# Minibinder design review: a hemerythrin-like protein from Paenibacillus

The target is a hemerythrin-like domain-containing protein from Paenibacillus, possibly a single domain of it. The surface the binder covers is almost entirely helical, mixing leucine, isoleucine, methionine and aromatic side chains with many charged ones. All structures and outcomes here are computed predictions, and none has been tested by experiment.

Target sequence: MTAYLGPAWRRLTEEHRSLGDMVYTLEAKVRAAGMDRGGRRSFPEWVLDDLHRSAAALRAELDLHSLWETKDLFPWLMELFPTPEGHIIVTSLWMLEKEHELADEFFDSFFREVGDLKAGRRGAALTRVLEDLMQAVRLVREHLEAEEDLLLPLMQESLQLAGEQG

Starting minibinder, 89 residues: MSRVRLLRRLIRFQLRRFGRYRKYFERNSVKKSYAKFFIKIGRQQIEALEKLVDSLPDDSEEARDLRKYFYRSKKKMRKILDDIEELIK

In silico complex, binder last:
């Protein structure tokens, strides 16, 4: 059971760093697009395509990460930390994974609105496209930060136990 | 990390999260089933936190300060969940 600790924490750290980098990059792209839009009514199509591709990549990577967490990591943490505090932390982590449904709604809206903009549909608005994507990205960022905040005490405790066993 | 510091992080985390979801539900049409699930689990999480806060020994100023912070935060969190429930009526 403790032999899983090192690989699990390394994987979590690596995937959160990778996802965090993707979030940072995409957030910066959305902010830059918003600033450049000042008086503009449209973007070059390559900007929309780049945002679309980056958003799709982030969503795919997040889905794979979340699957590993819910299928493997969180059940194992429940057994490793059987205290009431540990159980509240892990239960809170499972609730955070349900937040994917909200992020998915914003991602779906963004993908749909990009299609509407490319088709020239009435009512399509670049500001709504950027707003939906920014909300999705912020939800993912806050999700990763919340997970790290909840997981850090468990990681520190598990390392102390390993040190004591020595 | 002390139990008091851990619980304070958990209380702050939930309060921030509930506020974020109220803003989301105010701005967007959401499935009623998801919002009902969020409210149900949120109330359970408040109750779980309350049990842990109440279980702390009442022998330090730090523990008493945490209880005061929790019950003020509990009022805010419950109002947020009530607000969300009203939105989806």
């Amino acid at each position: 059971m403790t032999a899983y600790l090192g690989p699990a924490w390394r994987r979590l750290t690596e995937e959160h760093r990778s996802l965090g980098d993707m979030v940072y990059t995409l957030e910066a792209k959305v902010r830059a697009a918003g600033m450049d839009r000042g008086g503009r009514r449209s973007f070059p199509e390559w900007v929309l395509d780049d945002l679309h591709r980056s958003a799709a990549a982030l969503r795919a990577e997040l889905d794979l990460h979340s699957l590993w967490e819910t299928k493997d990591l969180f059940p194992w943490l429940m057994e490793l930390f059987p205290t009431p505090e540990g159980h509240i932390i892990v239960t809170s982590l499972w609730m955070l994974e349900k937040e994917h449904e909200l992020a998915d709604e914003f991602f779906d809206s963004f993908f749909r609105e990009v299609g509407d903009l490319k088709a020239g549909r009435r009512g399509a608005a670049l500001t709504r496209v950027l707003e939906d994507l920014m909300q999705a990205v912020r939800l993912v960022r806050e999700h990763l930060e919340a997970e790290e905040d909840l997981l850090l005490p468990l990681m520190q405790e598990s390392l102390q136990l390993a040190g004591e066993q020595g | 990390m002390s139990r008091v510091r851990l619980l304070r992080r958990l209380i702050r985390f939930q309060l921030r999260r509930f506020g974020r979801y109220r803003k989301y539900f105010e701005r967007n049409s959401v499935k009623k089933s998801y919002a009902k699930f969020f409210i149900k689990i949120g109330r359970q999480q408040i109750e779980a936190l309350e049990k842990l806060v109440d279980s702390l020994p009442d022998d330090s100023e730090e523990a008493r300060d945490l209880r005061k912070y929790f019950y003020r935060s509990k009022k805010k969190m419950r109002k947020i969940l009530d607000d969300i429930e009203e939105l989806i009526k």

Every mutation is in the binder. Each mutant is made from and compared with the current lead, initially the starting design, which cannot be placed reliably on the target.

## Helix 1 and the target's C-terminal stretch

Phe13Tyr ranks far higher than the starting design and becomes the current lead. The binder now takes a defined position, with Tyr13 lying against the target's Ala146, Asp149 and Leu150. A ring with a polar tip plausibly suits this partly acidic patch, but the hydroxyl shows no hydrogen bond, and the contacts do not explain the size of the gain.

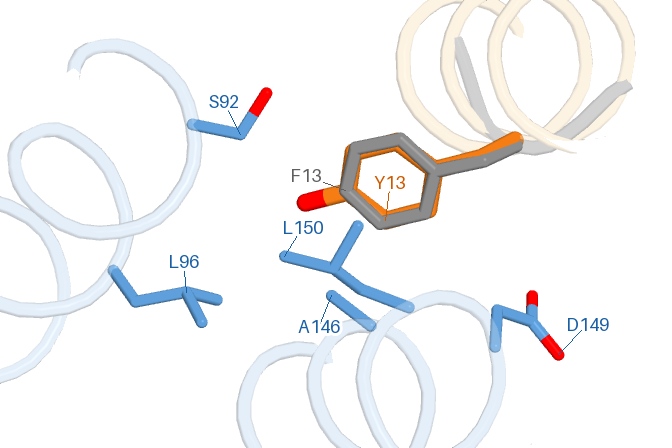
Phe13Tyr, with the old binder overlaid on the new pose, shows the old side chain in gray, the new in orange and target residues, including Ala146, Asp149 and Leu150, in blue. Each close-up shows one of several predicted models, with close polar atoms joined by dashes; only those that persist from model to model count as bonds in the text.

Arg9His comes out ahead in the prediction and is carried forward. Arginine touches the target's Pro153 and forms a salt bridge with Glu157. Histidine gives up that bridge, settles against Leu150, Pro153 and Leu154, and hydrogen bonds to the Leu150 backbone. A shorter side chain seems to fit this nonpolar patch better.

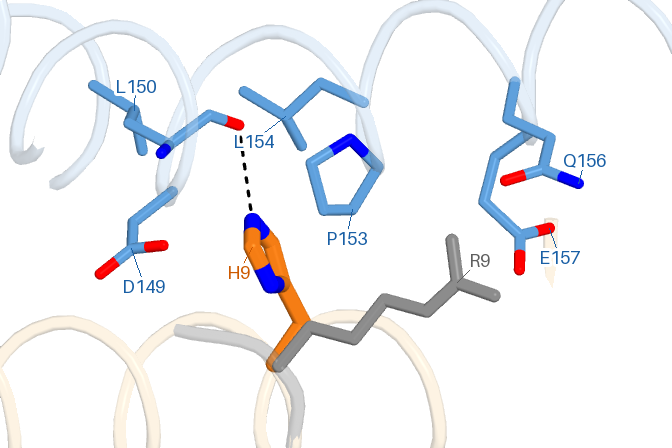
Arg9His is shown with target residues Leu150, Pro153, Leu154 and Glu157.

## The target helix from Ile88 to Leu102

Tyr34His, on binder helix 2, ranks about level with the current lead and is not kept. Histidine retains tyrosine's contact with the target's Leu102 and adds Lys98. Gains and losses elsewhere may cancel: for example, binder Phe38 reaches target Met95, while binder Arg20 loses its salt bridge to target Asp149.

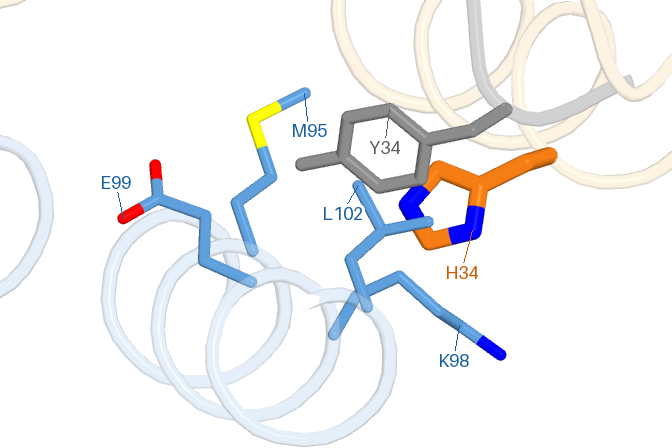
Tyr34His appears beside the target's Met95, Lys98, Glu99 and Leu102.

Ala48Glu makes little difference to the calculation, so alanine stays. Both side chains rest on the target's Ile88 from helix 2, and glutamate adds a hydrogen bond to target His87. That bond may only repay the cost of drawing a charged group away from water.

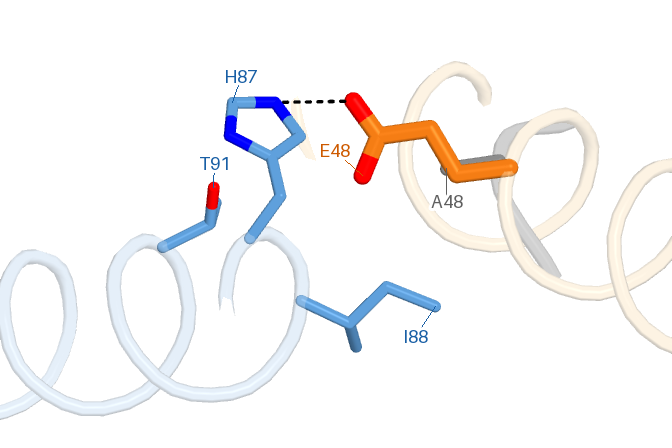
Ala48Glu is drawn with target residues His87, Ile88 and Thr91.

Phe37Tyr, also on helix 2, is predicted to destabilize the complex and is dropped. Phenylalanine meets the target's Trp94, Met95 and Lys98, whereas tyrosine misses Lys98. Elsewhere, binder Phe38 gains target Met95, and binder Arg27 parts from the similarly charged target Arg138. The added length or polarity may be unwelcome beside tryptophan and methionine.

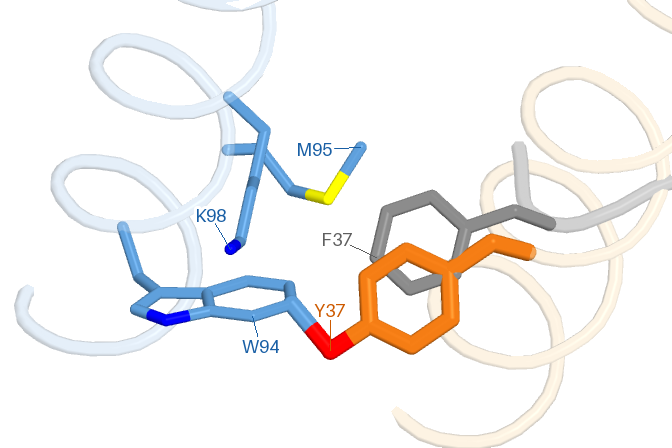
Phe37Tyr is shown against the target's Trp94, Met95 and Lys98.

With Leu10Tyr on helix 1, the ranking is essentially unchanged and the current lead stands. Leucine contacts the target's Ile88 and Ile89; tyrosine contacts Ile88 and Leu150 and hydrogen bonds to Ser92 and the Ile88 backbone. This looks like an exchange of partners, since binder Gln14 loses its bond to Ser92, and binder Ala48 and Leu49 come away from Ile88.

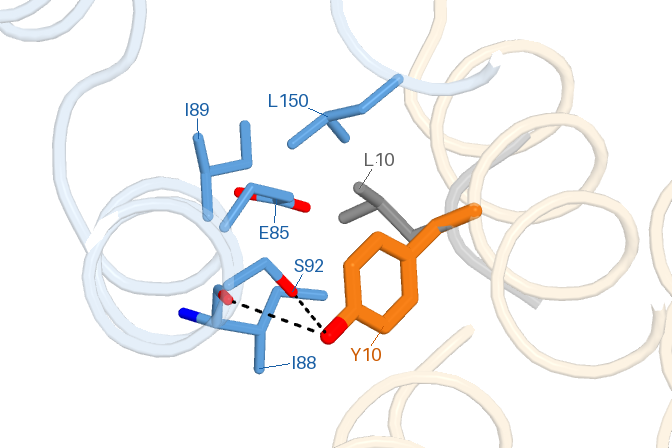
Leu10Tyr appears with target residues Ile88, Ile89, Ser92 and Leu150.

Phe37Leu is favored by the calculation and joins the current lead. Leucine keeps the target's Trp94 and Met95 and lets go of Lys98. Around it, binder Tyr34 and Phe38 reach target Met95, and binder Lys31 reaches target Leu102. Tyrosine at position 37 also loses Lys98 and brings in Phe38, so neither change explains the opposite outcomes. More likely, a smaller, wholly nonpolar side chain lets helix 2 seat better.

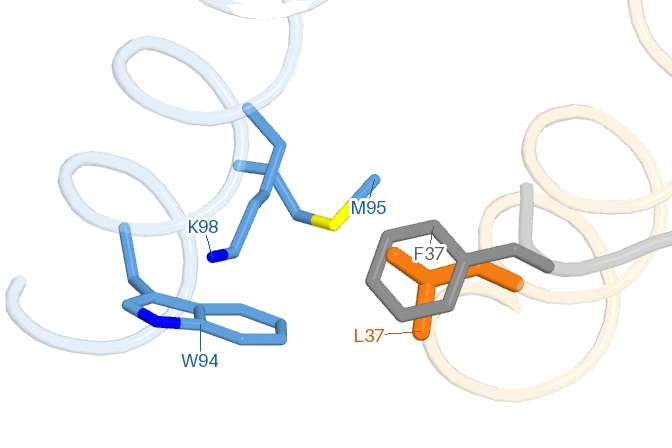
Phe37Leu is drawn beside the target's Trp94, Met95 and Lys98.

Ile41Phe scores below the current lead and is discarded. One turn along from binder Leu37, either side chain touches the target's Trp94 and Met95, but with phenylalanine, binder Leu37 and Phe38 both lose Met95. The larger ring appears to hold its neighbors off the surface.

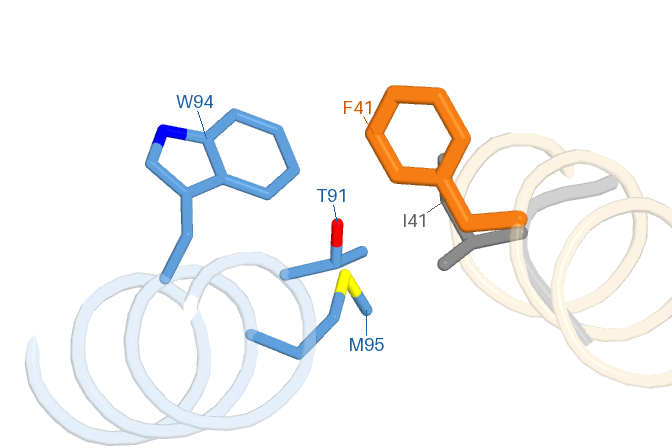
Ile41Phe is shown with target residues Thr91, Trp94 and Met95.

## The middle of the site and the length of helix 1

The mutant combining Phe18Met, Tyr21Lys and Tyr34Phe ranks higher, and all three mutations are carried forward. Position 18 has no persistent target contact before or after. Binder Tyr21 hydrogen bonds to the target's Glu99 and touches Leu139, whereas lysine forms salt bridges with Glu99 and Glu142, and binder Arg20 gives up its own bridge to Glu142. Binder Phe34 keeps tyrosine's contacts with target Met95, Lys98 and Leu102 and adds Glu99. A positive charge between glutamates is an appealing explanation, but no mutation here is tested alone, so the credit belongs to the set.

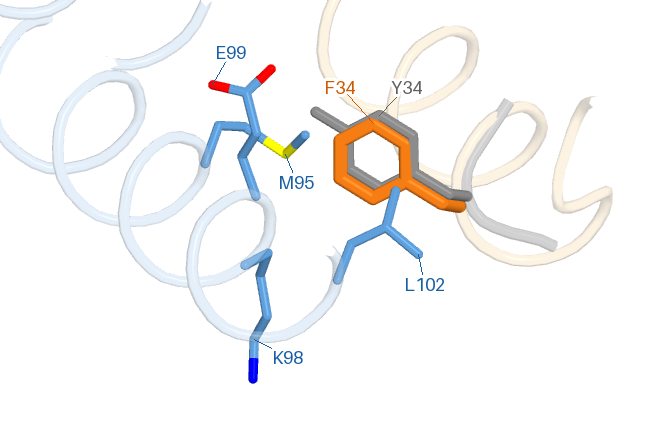
Tyr34Phe appears among the target's Met95, Lys98, Glu99 and Leu102.

Gln14Ala comes out about even and is not adopted. Glutamine on helix 1 hydrogen bonds to the target's Ser92, while alanine makes no lasting contact with the target. The bond apparently contributes little.

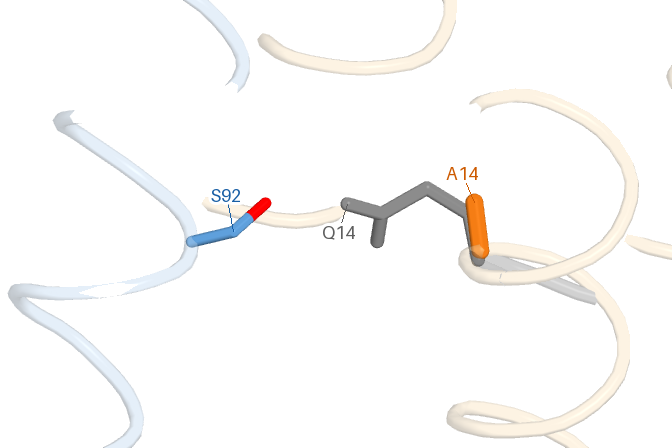
Gln14Ala is drawn next to target Ser92.

Together, Arg5Gln, His9Ile and Tyr13Phe are neither favored nor disfavored, leaving the current lead in place. Position 5 trades its salt bridge with target Glu157 for simple contact. Binder Ile9 retains target Pro153 and Leu154 but loses Leu150 and its backbone hydrogen bond. Binder Phe13 keeps tyrosine's partners and adds target Ser92, while binder Arg20 gains a salt bridge to target Glu145. Neither the histidine's bond nor the tyrosine's hydroxyl seems essential in this background, although the mutations could be compensating for one another.

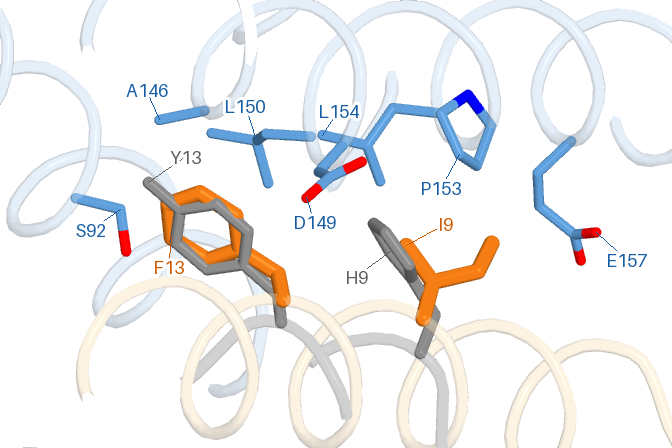
Tyr13Phe and His9Ile are shown with target residues including Ala146, Asp149, Leu150, Pro153 and Leu154.

## Helix 2 along the target's Pro84 to Met95

Leu52Pro ranks alongside the current lead and is not retained. Leucine covers the target's Pro84, Glu85 and Ile88; proline reaches only Pro84, while binder Leu10 picks up Glu85. Proline usually disturbs a helix, so its tolerance here suggests that this edge of the interface bears little load.

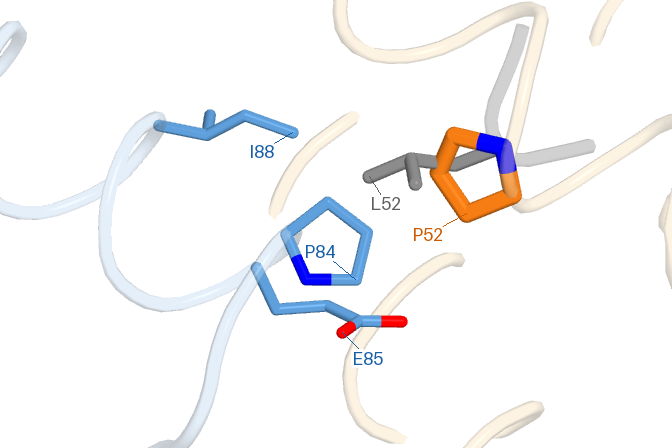
Leu52Pro appears beside target residues Pro84, Glu85 and Ile88.

Combining Arg5Gln, Ile41Val and Gln45Asn leaves the prediction about where it was, and none is kept. Position 5 loses target Glu157, while valine preserves isoleucine's contacts with target Trp94 and Met95. Binder Gln45 lies against the target's Ile88 and Thr91 and hydrogen bonds to Ser92 and the Ile88 backbone; the shorter asparagine bonds only to Thr91. These polar contacts appear replaceable, and position 41 seems to accept a smaller aliphatic residue, at least in this combination.

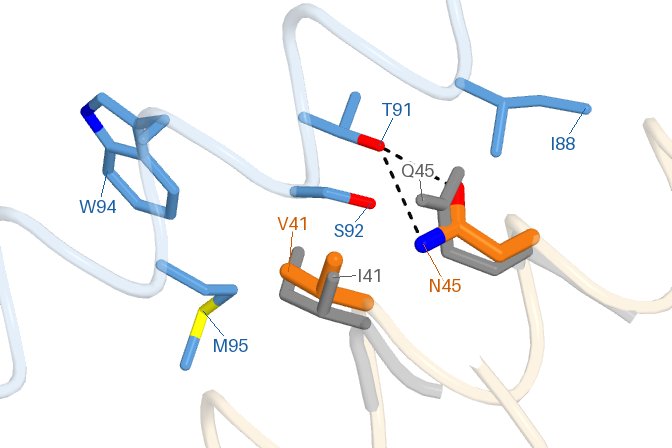
Gln45Asn and Ile41Val are drawn with the target's Ile88, Thr91, Ser92, Trp94 and Met95.

## Around the loop between helices 1 and 2

Tyr24Phe produces no clear shift in rank, so tyrosine remains. Both rings lie against the target's Arg138, Leu139 and Glu142, but only tyrosine hydrogen bonds to the backbone of target Gln135. Whatever this helix 1 position contributes probably comes from the ring.

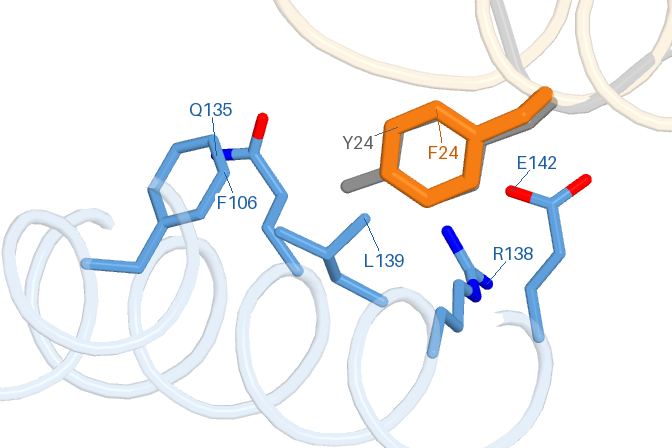
Tyr24Phe is shown among target residues Gln135, Arg138, Leu139 and Glu142.

Lys31Ser, in the loop, is on a par with the current lead and is set aside. Serine maintains contact with the target's Leu102 but loses the salt bridge to Glu105. Charge pairs open to water often add little, which may be the case here.

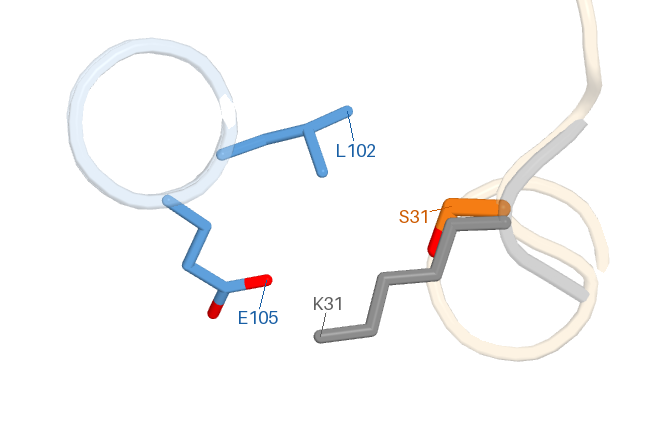
Lys31Ser appears with the target's Leu102 and Glu105.

## The whole interface

The best design overall is the lead formed by adding Phe18Met, Tyr21Lys and Tyr34Phe to Phe13Tyr, Arg9His and Phe37Leu. It ranks far above the start, and its interface is predicted with confidence.

Final sequence: MSRVRLLRHLIRYQLRRMGRKRKYFERNSVKKSFAKLFIKIGRQQIEALEKLVDSLPDDSEEARDLRKYFYRSKKKMRKILDDIEELIK

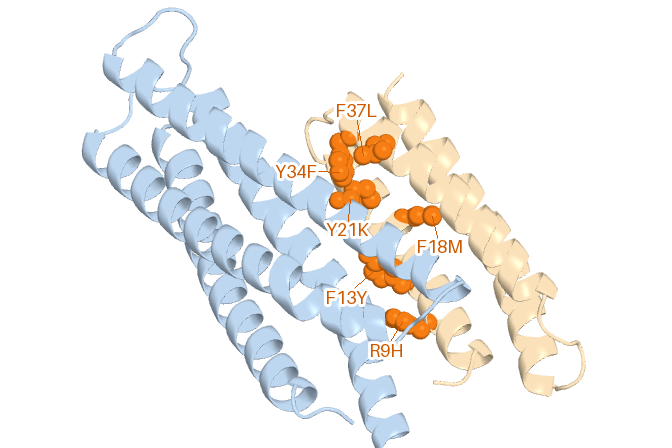
The whole complex shows the target in pale blue and the binder in pale orange, with side chains that differ from the start as orange spheres.

The predictions favor a nonpolar face on binder helix 2 over the target's Trp94 and Met95, with compact aliphatic residues at positions 37 and 41, flanked by Phe34 and Phe38. On helix 1, they favor an aromatic ring at 13 against target Ala146, Asp149 and Leu150, with tyrosine the best supported, and histidine over arginine at 9, beside target Pro153 and Leu154. Lysine at 21, between target Glu99 and Glu142, belongs to a favored combination, though its own share is unknown.

The calculation is largely indifferent to the polar contacts added at binder positions 10 and 48 or removed at 14, 24 and 31. What it disfavors is extra bulk against the target's Trp94 and Met95, making tyrosine at 37 and phenylalanine at 41 the choices to avoid.